How can a binder grip a surface where aromatic rings sit among charged side chains and exposed backbone? It has to cover the greasy parts while giving the polar groups partners in place of water. That was the problem facing a nanobody directed at a RusA family crossover junction endodeoxyribonuclease from Rothia.

The target sequence: MQEVSFFVPGVPVPQGSKNAGVRNGRAFMYEANKKHKPWRKKIQDAAEQYRGAFAGETPVHIEETYVFERPPSVKPSKRPHMCVKPDLDKLERSTGDSVSAAKVWQDDSRVVSRFSQKLYEDETHLPLGAHITIREVTE

The starting nanobody: QVQLVESGGGLVQAGGSLRLSCAASGFTVAGILMYWYRQAPGKEREWVAAIYGIGDTAEYADSVKGRFTISRDNAKNTVYLQMNSLKPEDTAVYYCYVLRGGQYWGQGTQVTVSA

Backbone model:
């Protein structure tokens, strides 16, 4: 069974939202979250050593745990879980795009199952960042 | 089954060094994300270091950066924590840890740093 795992320290950044703007009288769309590109590069760099690990039509399972700093104003007694942005599905898309760019798998369609969670640091023993495991599904 | 066994702890004077070992069985450590943690008396368990990948990429908590080195010997299926310039605040039980479908902890090894 093929398995890879890695840790990306830092602040996880979701796939950016599109915003509308006007320049020279023309409408255009732009990336709302300017930090998205550096975070995706960090994931890609951490994943690149696993290039080709899941070749072809190999089905995979991915586990993603995103750990965030709890702001001082957000008390564990009032809000134990991270029910705020960024959206978990957008974090998943950012990771999937980055892993695809690293050529760890052929494309996202190989992911047949996943488990993802978004936690404050005090809900876990894990350090801040993204903790990612990818393994081959063998029935 | 996955098992982790730490060793190498002991009593050491401040400024000294120790090397901890984490022998793994039930899986191969090569390339796998593995961690060291510690727990001081009366405190929460805290992360110390992580190692992953074929190139043995390492990450450290700020409190140990520059003093501790995580490494592994894939032939021995063992992960190490080299601890240099030890301080009394490094006194703790040290645990190795892996997340593989579940959480797996070793039983820990005591490190005591005297002033």
């Amino acid at each position: 069974m093929q398995e890879v795992s890695f840790f990306v320290p830092g602040v996880p950044v979701p796939q950016g939202s599109k915003n509308a703007g006007v320049r020279n009288g023309r409408a255009f769309m732009y990336e709302a979250n300017k930090k998205h590109k550096p975070w995706r590069k960090k994931i890609q760099d951490a994943a690149e050593q696993y290039r080709g690990a899941f070749a072809g039509e190999t089905p995979v399972h991915i586990e993603e745990t995103y750990v965030f700093e709890r702001p001082p104003s957000v008390k564990p007694s009032k809000r134990p879980h991270m029910c705020v942005k960024p959206d978990l599905d957008k974090l998943e898309r950012s990771t999937g795009d980055s892993v695809s760019a690293a050529k760890v798998w052929q494309d996202d369609s190989r992911v047949v199952s996943r488990f993802s969670q978004k936690l404050y640091e005090d809900e876990t023993h894990l350090p801040l960042g993204a903790h990612i495991t990818i393994r081959e599904v063998t029935e | 089954q996955v098992q982790l066994v730490e060793s190498g702890g002991g009593l050491v004077q401040a400024g000294g060094s120790l090397r901890l070992s984490c022998a793994a069985s039930g899986f191969t450590v090569a390339g796998i994300l593995m961690y060291w943690y510690r727990q001081a008396p009366g405190k929460e368990r805290e992360w110390v270091a992580a190692i992953y990948g074929i190139g043995d990429t390492a990450e450290y908590a700020d409190s140990v950066k520059g003093r501790f080195t995580i490494s592994r010997d894939n032939a021995k299926n063992t992960v190490y924590l080299q601890m240099n310039s030890l301080k009394p605040e490094d006194t703790a039980v040290y645990y190795c840890y892996v997340l593989r479908g579940g959480q797996y902890w070793g039983q820990g090894t005591q490190v005591t740093v005297s002033a």

Every structure here was predicted, and every judgment about binding came from those models, with nothing measured. Numbering runs sequentially along each chain and follows no antibody scheme.

In the starting model, the binder's CDR1 lay against the target strand carrying Ser5, Phe6 and Phe7. CDR2 met the helix bearing Gln49 and Tyr50, CDR3 reached Glu3, and framework aromatics covered the loop from His125 to Pro127.

The first variant was p.Ile54Leu/p.Thr57Asn/p.Gln103Leu. The backbone of binder Ile54 had hydrogen-bonded to target Gln49, Thr57 had grazed that same residue, and Gln103 had brushed target His125. These replacements yielded a far looser predicted binder. No reliable placement emerged, so the cause stayed unclear, and the starting sequence remained the working design.

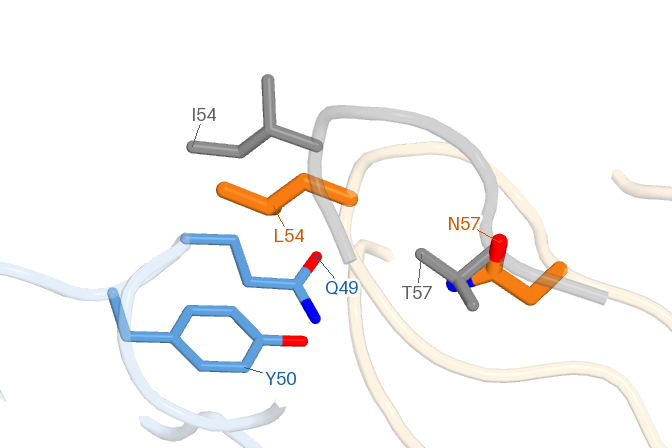
Binder p.Ile54Leu/p.Thr57Asn near target Gln49 and Tyr50, with old side chains gray, new ones orange and target residues blue. Here and below, any dashes link polar atoms that lie close in one sampled model; the discussion ignores those that don't recur across predictions.

In CDR3, p.Arg100Ser replaced an arginine that formed a salt bridge with target Glu3. What it did to predicted binding was strengthen it. Serine hydrogen-bonded to Glu3, and binder Leu99 now rested against target Leu126. Perhaps a short donor satisfied the carboxylate without the cost of ordering a long, flexible side chain. This became the working design.

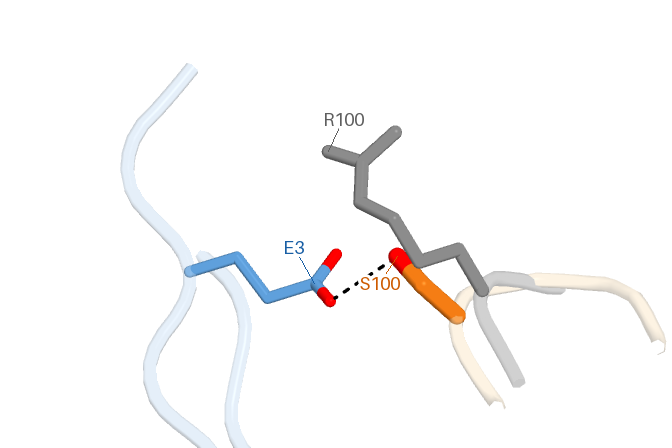
Binder p.Arg100Ser beside target Glu3.

Next came p.Gly31Asn/p.Tyr35Arg/p.Ala50Ser. In CDR1, the Gly31 backbone had bonded to target Tyr50, while Tyr35 lay against target Leu126 and His131, hydrogen-bonding to the latter. Ala50 in CDR2 had skimmed target Phe7. The computed outlook was strongly negative, with no trustworthy complex. Arginine may have suited the partly nonpolar patch poorly, but its effect was not isolated.

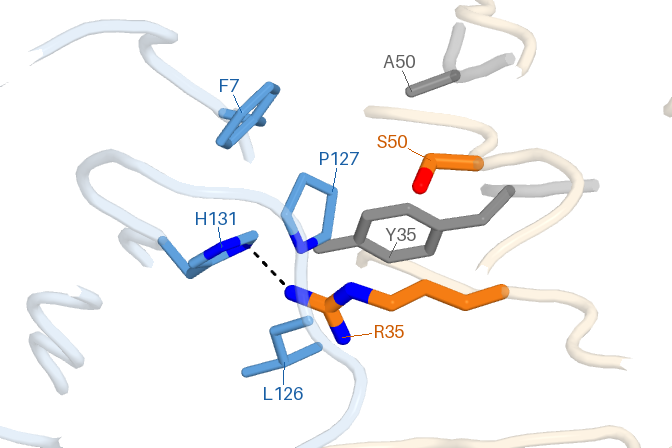
Binder p.Tyr35Arg/p.Ala50Ser with target Phe7, Leu126, Pro127 and His131.

The variant p.Leu33Phe/p.Tyr52Phe/p.Gly101Val touched every CDR. Binder Leu33 had covered target Ser5, Phe6 and Phe7, with a backbone hydrogen bond to Ser5. Binder Tyr52 had leaned on target Phe6, Ala46 and Tyr50, and Gly101 had just reached target Arg135. The result was a much looser predicted binder whose position was uncertain. Crowding was plausible, though no single replacement could be blamed.

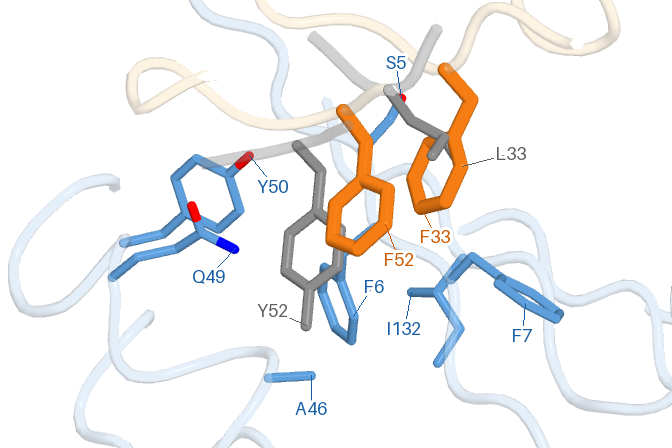
Binder p.Leu33Phe/p.Tyr52Phe among target Ser5, Phe6, Phe7, Ala46, Gln49, Tyr50 and Ile132.

With p.Gly31Pro/p.Tyr35Glu/p.Gly101Ala, the contacts in play were Gly31's backbone bond to target Tyr50, Tyr35's hold on target Leu126 and His131, and Gly101's faint touch on target Arg135. The modelled effect was to weaken binding greatly, leaving no dependable arrangement. Proline could have distorted CDR1, or glutamate could have been a poor substitute for an aromatic ring.

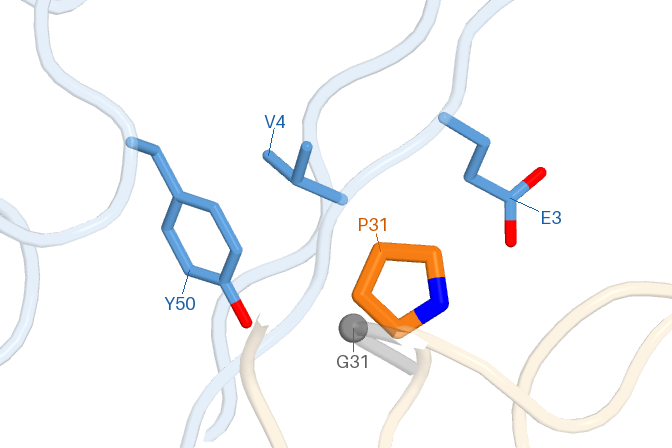
Binder p.Gly31Pro near target Glu3, Val4 and Tyr50.

Then came p.Ile32Lys/p.Leu33Phe/p.Ser100Asn. Binder Ile32 had rested on target Glu3, Ser100 had hydrogen-bonded to it, and Leu33 had lain along target Ser5 to Phe7. The predicted outlook was very unfavorable, and the complex could not be placed with confidence. Phenylalanine at binder position 33 was again a suspect, and again it had company.

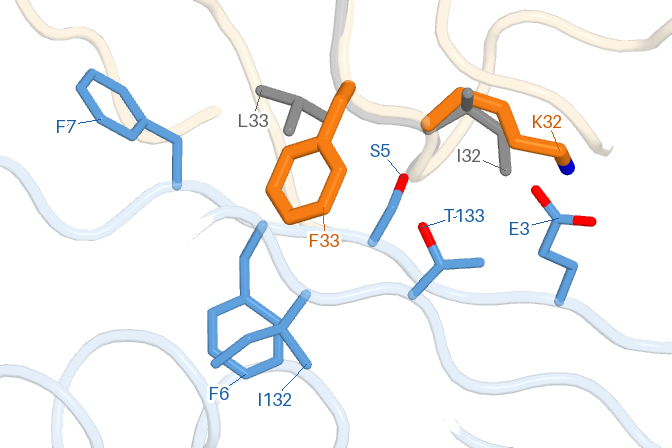
Binder p.Ile32Lys/p.Leu33Phe laid onto the earlier pose, with target Glu3, Ser5, Phe6, Phe7, Ile132 and Thr133.

The single replacement p.Thr57Asp changed a CDR2 threonine that, in the working design, hydrogen-bonded to target Gln49. It yielded a far looser binder in the prediction. There was no credible interface to inspect, but a carboxylate cannot donate a hydrogen bond as a hydroxyl can, and it is costlier to strip of water. Either might have mattered.

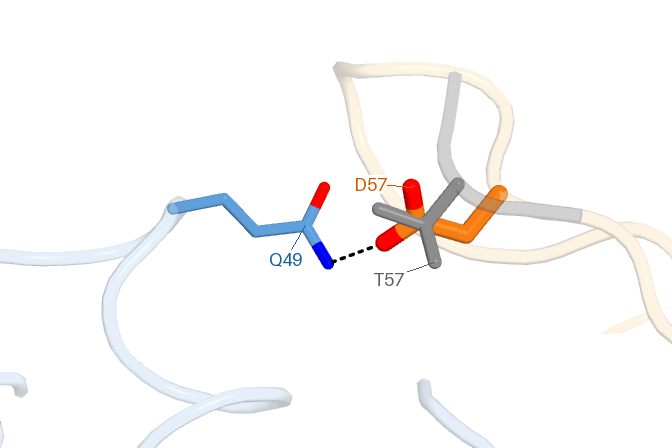
Binder p.Thr57Asp beside target Gln49.

Also in CDR2, p.Tyr52Asp replaced the ring lying against target Phe6, Ala46 and Tyr50. Its computed effect was to weaken binding. Aspartate touched and hydrogen-bonded to target Gln49, binder Ile54 settled against Gln49 and Tyr50, and binder Gly31 traded its backbone bond to Tyr50 for one to the Ser5 backbone. Binder Gly55 and Thr57 lost their bonds to Gln49. Apparently the new contacts did not repay those losses and the missing aromatic packing.

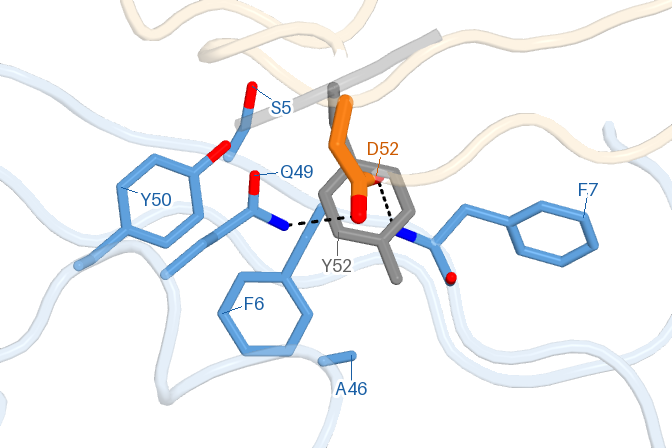
Binder p.Tyr52Asp with target Ser5, Phe6, Phe7, Ala46, Gln49 and Tyr50.

The replacement p.Glu59Lys reversed the charge of a CDR2 residue resting on target Phe7 and Pro9. The expected outlook for binding was strongly negative. Lysine scarcely reached either partner, and although binder Ile32 gained target Val4, the Thr57 bond to target Gln49 and the Leu99 contact with target Leu126 disappeared. The glutamate had probably been providing useful packing, charged though it was.

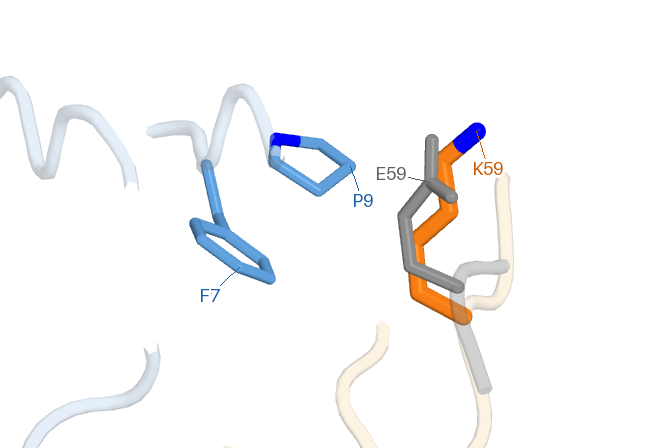
Binder p.Glu59Lys near target Phe7 and Pro9.

Back in CDR3, p.Leu99Tyr changed the leucine that lay against target Leu126. It yielded a far tighter predicted binder. Tyrosine pressed against target Glu63 and hydrogen-bonded to it, while binder Gly31 gained a main-chain bond to the backbone of target Ser5. A longer side chain tipped with a donor seemed to recruit a partner that leucine could not. It joined Ser100 in the working design.

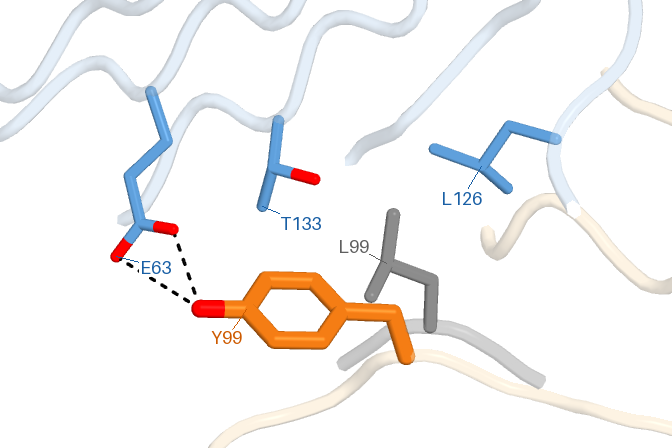
Binder p.Leu99Tyr with target Glu63, Leu126 and Thr133.

The variant p.Ile54His altered a CDR2 residue that bonded to target Gln49 through its backbone. What this did to modelled binding was weaken it sharply. Histidine kept that same bond, so the contacts did not explain the loss.

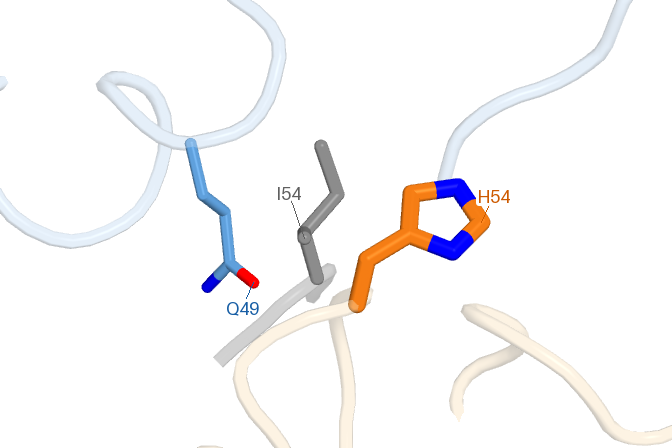
Binder p.Ile54His beside target Gln49.

In p.Val29Thr/p.Ile54His/p.Gly55Ala, binder Val29 had had no stable partner on the target, while the Ile54 and Gly55 backbones had bonded to target Gln49. The predicted outlook was positive. Both bonds survived, and His54 now also bonded to the Gln49 backbone and lay against target Tyr50, while Thr29 still made no lasting contact. Since histidine alone had fared badly, one or both companions presumably helped seat it. All three replacements entered the working design.

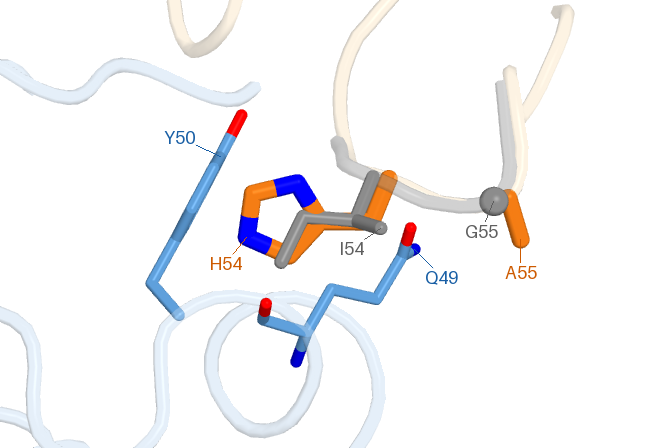
Binder p.Ile54His/p.Gly55Ala with target Gln49 and Tyr50.

The replacement p.Leu33Ile put an isomer in place of the CDR1 leucine that covered target Ser5 to Phe7 and bonded to Ser5 through its backbone. It yielded a much looser computed binder. The same contacts persisted, offering no explanation. Branching nearer the backbone may have fitted the strand less comfortably.

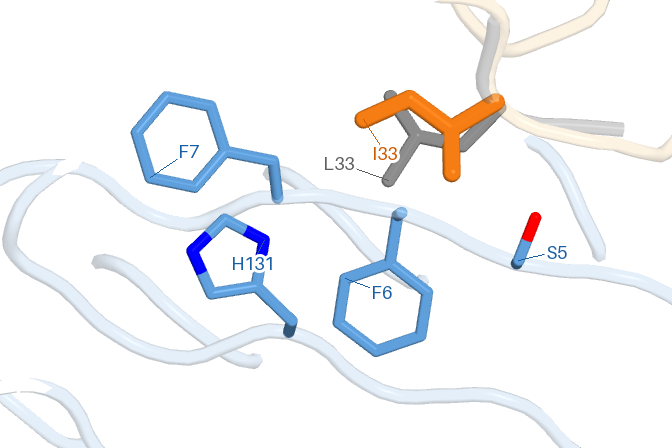
Binder p.Leu33Ile among target Ser5, Phe6, Phe7 and His131.

Next was p.Tyr52Trp/p.Gly53Glu/p.Tyr97Phe. Binder Tyr52 had rested on target Phe6 and Ala46, the Gly53 backbone had bonded to target Tyr50, and Tyr97 in CDR3 had touched and hydrogen-bonded to target His125. The predicted effect was to weaken binding severely, with no convincing placement. Added bulk in CDR2, the new charge or a missing hydroxyl could each have contributed.

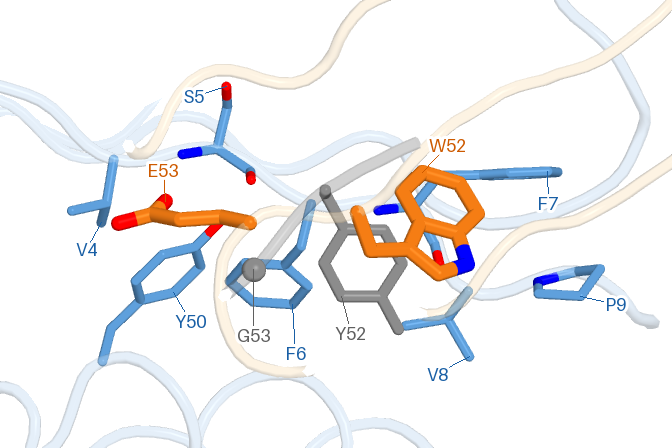
Binder p.Tyr52Trp/p.Gly53Glu laid onto the earlier pose, with target Val4 through Pro9 and Tyr50.

On its own, p.Gly53Leu gave a side chain to the CDR2 glycine whose backbone bonded to target Tyr50. The modelled outlook was strongly negative, and the binding geometry was unresolved. This position probably needed glycine's small size or backbone freedom, which would also fit the variant carrying glutamate there.

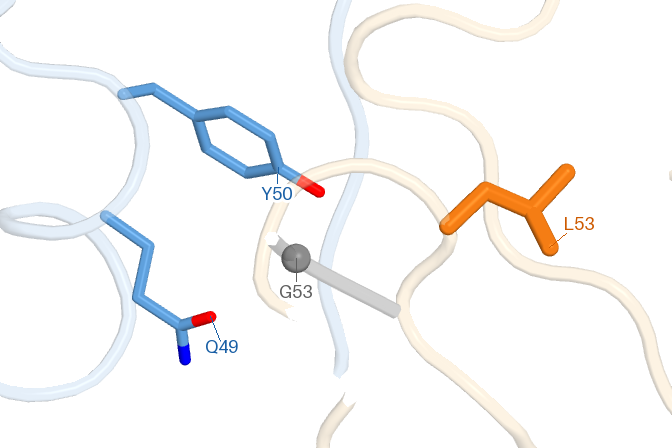
Binder p.Gly53Leu laid onto the earlier pose, near target Gln49 and Tyr50.

The variant p.Leu33Pro returned to the leucine lying over target Ser5, Phe6 and Phe7 and bonded by its backbone to Ser5. It yielded a far looser predicted binder, without a reliable complex. Proline lacks an amide hydrogen and constrains the chain, so it may have spoiled both the bond and the close fit that other replacements here also seemed to disturb.

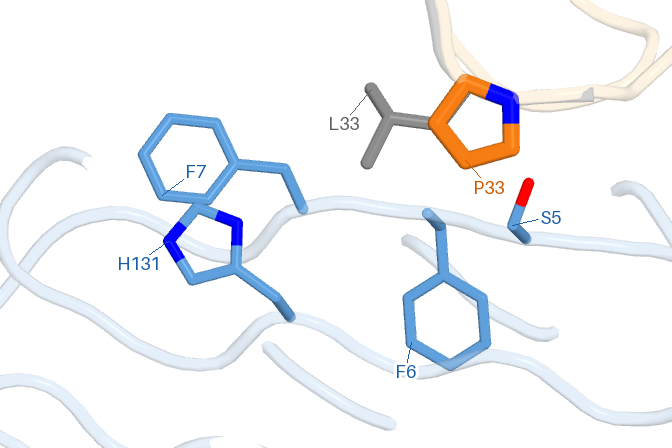
Binder p.Leu33Pro laid onto the earlier pose, with target Ser5, Phe6, Phe7 and His131.

The best design overall therefore carried p.Val29Thr/p.Ile54His/p.Gly55Ala/p.Leu99Tyr/p.Arg100Ser. Its interface was modelled with confidence, and it was predicted to bind far better than the start.

Its sequence: QVQLVESGGGLVQAGGSLRLSCAASGFTTAGILMYWYRQAPGKEREWVAAIYGHADTAEYADSVKGRFTISRDNAKNTVYLQMNSLKPEDTAVYYCYVYSGGQYWGQGTQVTVSA

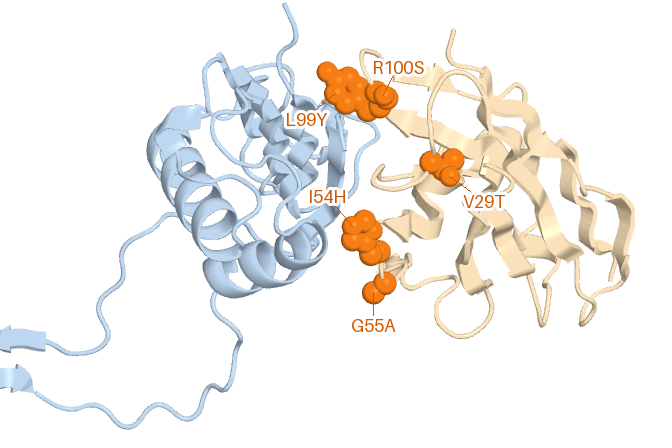
The final complex, with the target pale blue, the binder pale orange and side chains that differ from the start as orange spheres.

So what did this target want? Along its Ser5 to Phe7 strand and the nearby helix, the predictions favored leucine at binder position 33, tyrosine at 52 and glycine at 53, with Glu59 against target Phe7 and Pro9 and the neutral Thr57 facing target Gln49. Binder His54 was favored only in the company of Thr29 and Ala55. Toward the target's acids, the models preferred hydroxyl donors, a long Tyr99 for Glu63 and a short Ser100 for Glu3. The binder aromatics Tyr35, Tyr37, Trp47, Tyr97 and Trp105 covered the region around the target's His125 loop, though none was varied alone.

The predictions argued against reshaping binder Leu33, even to its isomer, against adding bulk at 53, against aspartate at 52 or 57, and against lysine at 59.